The target is a carboxypeptidase regulatory-like domain-containing protein from Planctomycetia, or possibly one domain of it.

Target sequence: MVCGCGPKAPYDLAPVSGVVTLDGEPLAGGVVSFQPRADGDVAPGPGSTGRCDKSGQFTLQTIKGEPGAVVGAHHVRIYSHSSDQPVASDDDRAGAPRERVPARYNYQSDLTADVPAAGIEQLQYDLKTEASGDES

The binder is a 112-residue nanobody, numbered sequentially along its chain rather than by an antibody scheme.

Starting design: EVQLVESGGGLVQAGGSLRLSCVASGIDIEYAVMAWYRQPPGNERDWVATIFFEEIVYADSVKGRFTVSRDNAKNTLYLQMNSLEPEDTATYYCWDQFNKIWGQGTLVTVSS

The site on the target includes the strand residues Val31, Ser33, Thr49, Arg51, Arg77 and Tyr79. Loops supply the stretch from Gln61 to Gly65, along with His81 and Arg98. All structures and binding outcomes here come from predictions, and none is measured. Each mutant is made from the best design so far and compared with it.

What happens with Y31S, in the binder's CDR1? Predicted affinity decreases sharply. Tyr31 rests against the target's His81 and Arg98 and forms a hydrogen bond with the arginine, whereas the serine mutant cannot be placed reliably. Serine keeps a hydroxyl but lacks the ring's surface and reach, which probably accounts for the loss. The starting design stays.

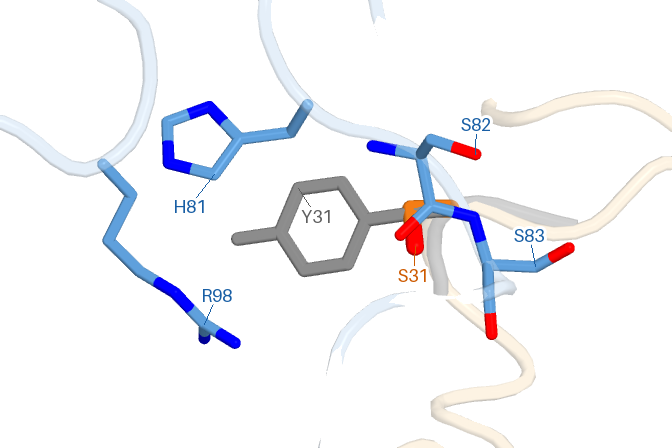
Y31S, overlaid on the earlier design's pose, is shown with target His81 and Arg98; in the close-ups, old side chains are gray, new ones orange and target residues blue. Dashes in these pictures mark polar contacts in a single prediction; the text follows the consensus of the predictions, so the two can differ.

How does E54W, in CDR2, fare? The predicted effect is negative. The binder's Glu54 has no consistent partner on the target, yet with tryptophan the modelled binding position becomes uncertain. No lost contact explains this, though the added bulk or the missing charge could matter. Glutamate is retained.

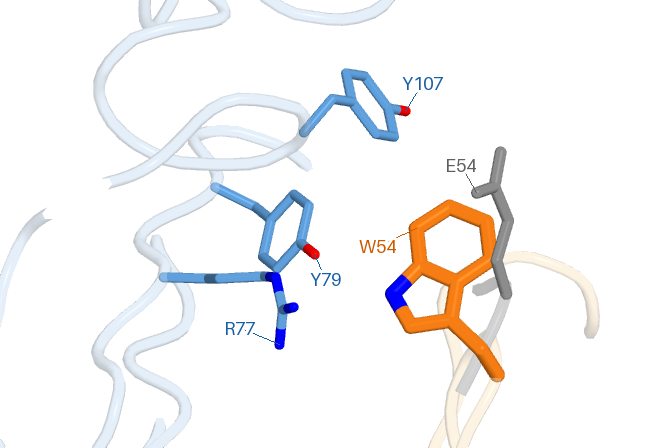
E54W is shown with target Arg77, Tyr79 and Tyr107.

What does A32R do in CDR1? It brings a large decrease in predicted affinity. The binder's Ala32 only grazes the target's Ser83, and the arginine mutant has no dependable docked structure. A long, charged side chain may be hard to accommodate where a methyl group sat, so alanine stays.

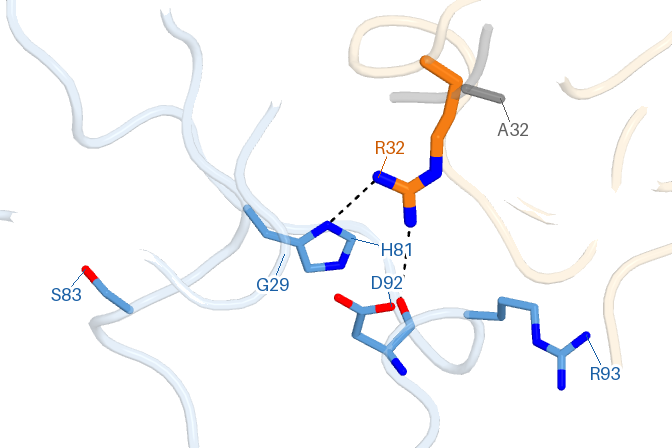
A32R is shown with target residues including His81, Ser83 and Arg93.

What comes of pairing E30Y in CDR1 with E55G in CDR2? The predicted effect is strongly negative. The binder's Glu30 forms a salt bridge with target Arg98, and its Glu55 forms another with target Arg77. Neither new residue can pair charges in this way, and the complex is no longer modelled with confidence. The damage cannot be assigned to either replacement alone, and both are dropped.

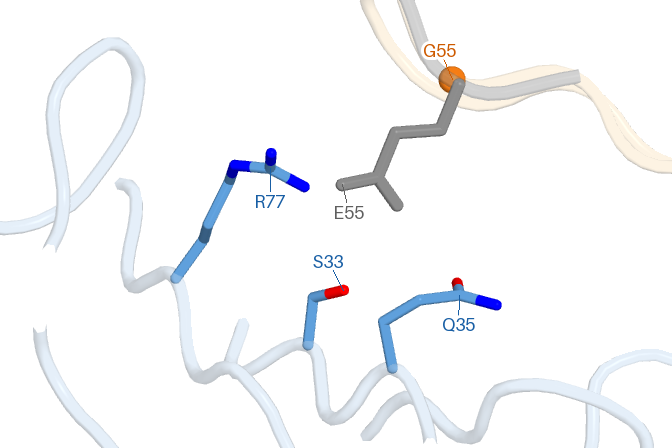
E55G, overlaid on the earlier design's pose, is shown with target Ser33, Gln35 and Arg77.

And if F53M in CDR2 is combined with Q97R in CDR3? Predicted affinity increases. Met53 lies against the target's Tyr79, as phenylalanine did. Gln97 hydrogen-bonded to target Thr49 and the backbone of Thr62 while leaning on Ile63; Arg97 instead bonds to the backbones of both Thr62 and Ile63. Arginine's several hydrogen-bond donors suit a loop's backbone carbonyls.

The binder also shifts. Its Asn99 gains a hydrogen bond to target Arg51, while its Val33 and Trp47 lose their contacts with target Thr49 and Lys64, respectively. This comparison cannot divide the credit between the replacements, and the double mutant becomes the best design so far.

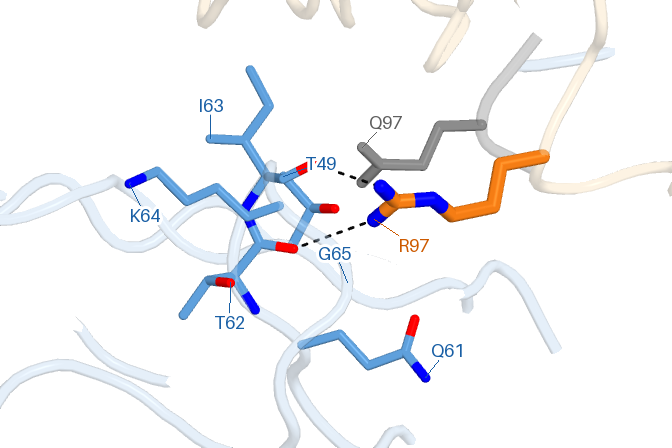
Q97R is shown with target Thr49 and the loop from Gln61 to Gly65.

What if M53F restores the original CDR2 residue, leaving Arg97 in place? Predicted affinity decreases, so methionine does contribute in this background. Both side chains touch the target's Tyr79, and the contacts alone do not distinguish them. Flexible methionine may fit against that ring more comfortably than rigid phenylalanine. Met53 is kept.

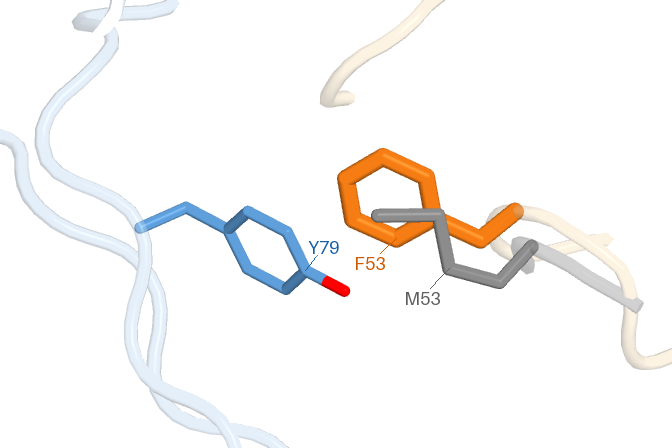
M53F is shown with target Tyr79.

How does R97K, in CDR3, compare? Its predicted effect is negative by a wide margin. The binder's Arg97 holds the target backbone at Thr62 and Ile63, but lysine yields no reliable placement. Since both are positively charged, the likely difference is arginine's longer reach and flat guanidinium group, which can donate hydrogen bonds from several nitrogens. Arginine stays.

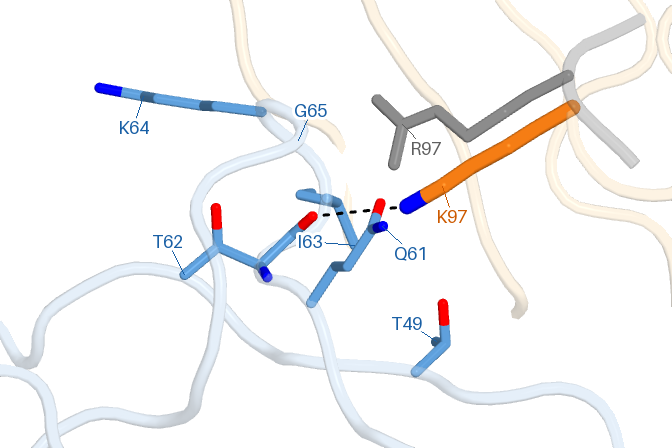
R97K is shown with target residues including Thr49, Thr62 and Ile63.

What follows from D28T, in CDR1? Predicted affinity decreases. The binder's Asp28 brushes the target's His81 and Ser82, and threonine extends this faint contact to Ser83, Gln85 and Pro86. These light touches do not explain the decline, though losing a negative charge could play a part. Aspartate is retained.

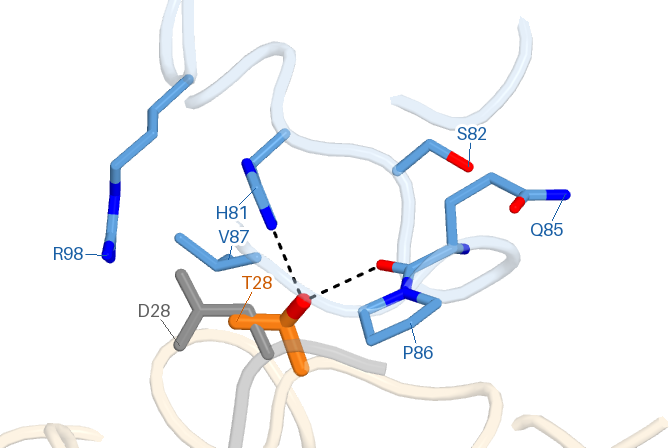
D28T is shown with target residues including His81, Ser82, Gln85 and Pro86.

What about I27Q, one position earlier in CDR1? The predicted effect is positive. The binder's Ile27 makes no lasting contact with the target, whereas glutamine settles against His81. Its longer, unbranched side chain and polar tip plausibly suit a histidine better. This mutant is now the best design so far.

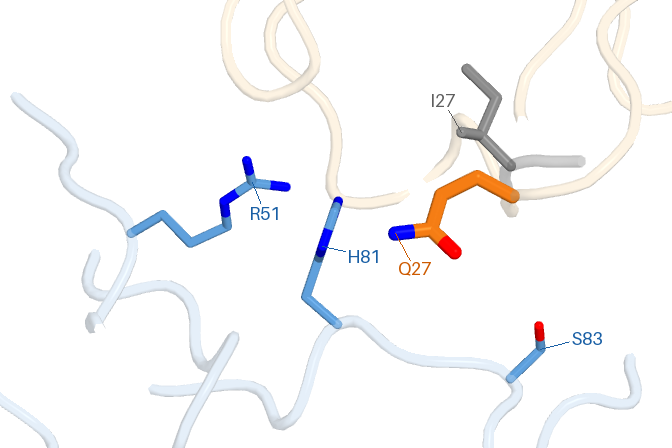
I27Q is shown with target Arg51, His81 and Ser83.

How does the design respond to V57H, in CDR2? Predicted affinity decreases steeply. The binder's Val57 nestles against the target's Ile63 and Lys64, a good match for isoleucine and the hydrocarbon part of lysine. With histidine, the binder's position is uncertain, perhaps because a larger, polar ring fits this patch poorly. Valine stays.

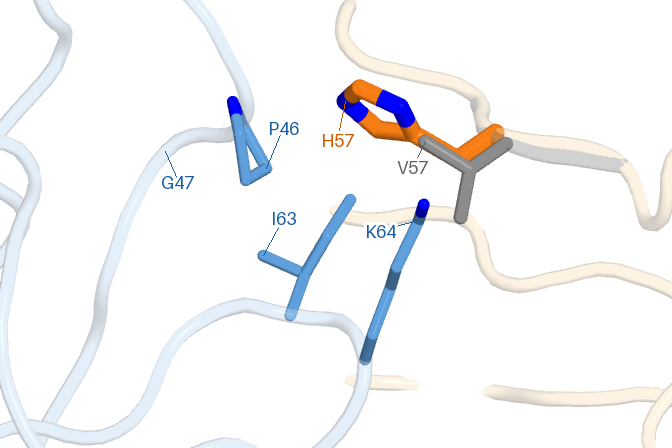
V57H is shown with target Pro46, Gly47, Ile63 and Lys64.

What happens when F52Y in CDR2 accompanies F98L in CDR3? The predicted effect is heavily negative. The binder's Phe52 covers target Val31, Ser33, Thr49 and Ile63. Its Phe98 contacts target Val31, Gly50 and Arg51, and also hydrogen-bonds to Arg51 through its own backbone. The double mutant gives no trustworthy complex. An added hydroxyl could crowd the first position and leucine could underfill the second, but this pair cannot separate those possibilities. Neither replacement is kept.

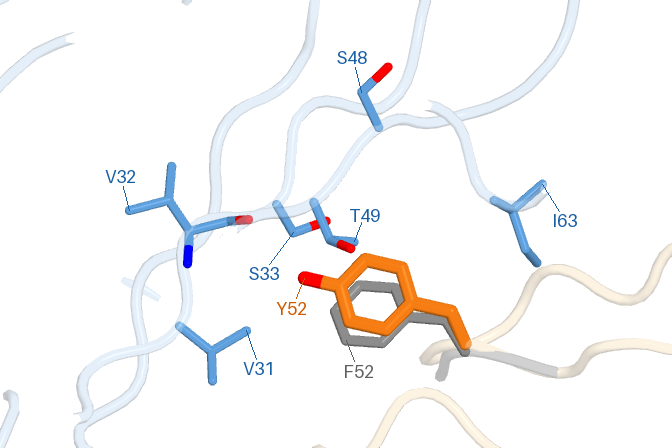
F52Y, overlaid on the earlier design's pose, is shown with target Val31, Ser33, Thr49 and Ile63.

Where does R97L, in CDR3, lead? Predicted affinity decreases greatly. Leucine touches the target's Gln61, but its side chain cannot make arginine's hydrogen bonds to the Thr62 and Ile63 backbone. The binder's Phe98 and Asn99 also lose their hydrogen bonds to target Arg51. Together with the lysine result, this suggests that arginine's particular bonding geometry helps position the CDR3 loop. Arg97 remains.

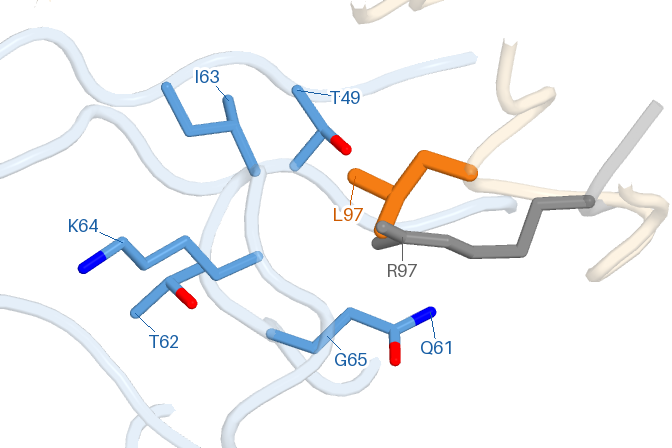
R97L is shown with target residues including Gln61, Thr62 and Ile63.

What is the result of Y31F, in CDR1? Predicted affinity increases. In the best design so far, the binder's Tyr31 lies against target Tyr79 and His81, without its original hydrogen bond to Arg98. Phenylalanine keeps the same partners, so the contacts do not explain the gain. Read alongside the serine mutant, it suggests that the ring is the useful part, and that an unpaired hydroxyl may carry a cost. Phe31 is carried forward.

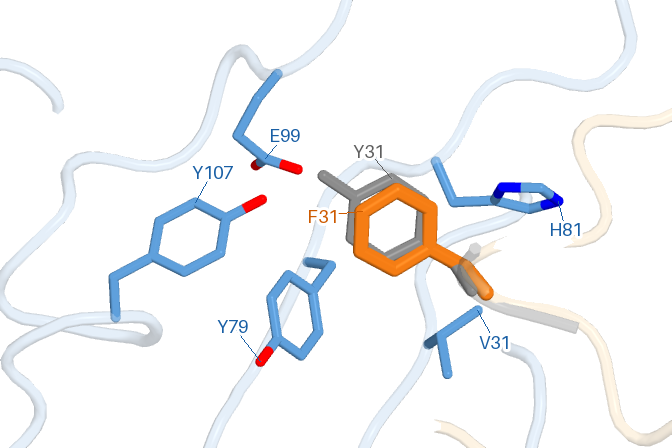
Y31F is shown with target residues including Val31, Tyr79 and His81.

How do I56T and V57P fare together in CDR2? Their predicted effect is strongly negative. The binder's Ile56 only skims target Ile63, while Val57 sits against Ile63 and Lys64. No dependable binding position emerges for the mutant. Proline removes a backbone hydrogen-bond donor and may distort this segment, but threonine's share of the loss is unknown. Both replacements are discarded.

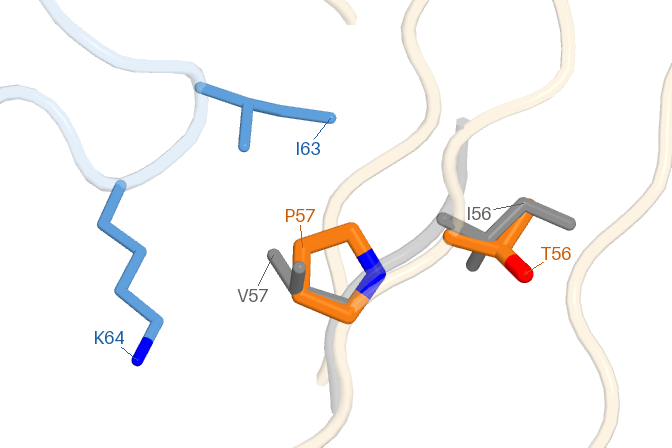
I56T and V57P, overlaid on the earlier design's pose, are shown with target Ile63 and Lys64.

What does F98L do on its own in CDR3? There is a large decrease in predicted affinity. The binder's Phe98 spans target Val31, Gly50 and Arg51, and the leucine mutant cannot be docked with confidence. Leucine is also hydrophobic, so the broad, flat ring seems to matter, perhaps also by positioning the backbone for its bond to Arg51. This replacement could account for the earlier double mutant's loss, leaving the effect of F52Y unresolved. Phenylalanine stays.

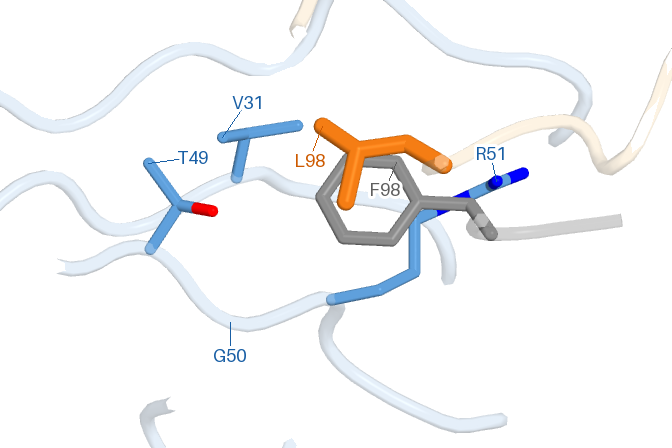
F98L is shown with target Val31, Thr49, Gly50 and Arg51.

The best design overall carries I27Q, Y31F, F53M and Q97R. Its predicted affinity is far higher than that of the starting design, and its interface is modelled with confidence.

Final design: EVQLVESGGGLVQAGGSLRLSCVASGQDIEFAVMAWYRQPPGNERDWVATIFMEEIVYADSVKGRFTVSRDNAKNTLYLQMNSLEPEDTATYYCWDRFNKIWGQGTLVTVSS

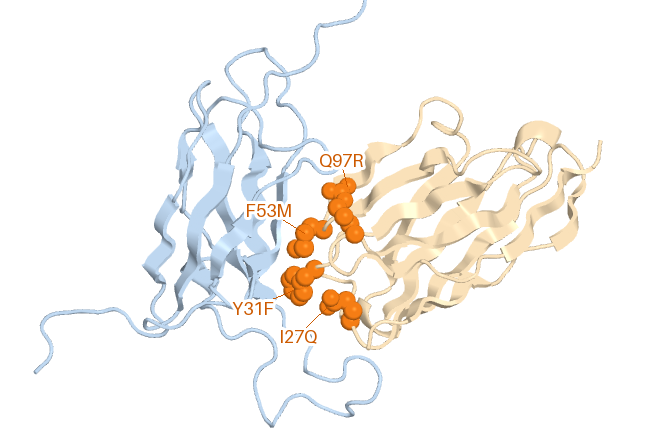
The whole final complex is shown with the target pale blue, the binder pale orange and the side chains that differ from the start as orange spheres.

So what does this target want from a binder? In CDR3, the predictions favor Arg97 to bond with the target's Thr62 and Ile63 backbone, and an aromatic Phe98 over target Val31, Gly50 and Arg51. The binder's Asn99 adds a hydrogen bond to Arg51.

Around the target's Tyr79 and His81, they favor a phenylalanine ring at binder position 31, a flexible methionine at 53 and a polar glutamine at 27, which hydrogen-bonds to His81 in the final model. There the binder's Asp28 also forms a salt bridge with target Arg98, and its Glu55 bonds to the backbone of target Gly47. The binder's Thr50, Phe52, Glu55 and Val57 gather around target Ile63, with compact, nonpolar valine preferred to histidine at 57.

The predictions argue against losing the rings at binder positions 31 and 98, putting lysine or leucine at 97, adding a bulky side chain at 32 or 54, or trading Asp28 for threonine. The pairs E30Y with E55G and I56T with V57P are also disfavored, although their individual effects remain unknown.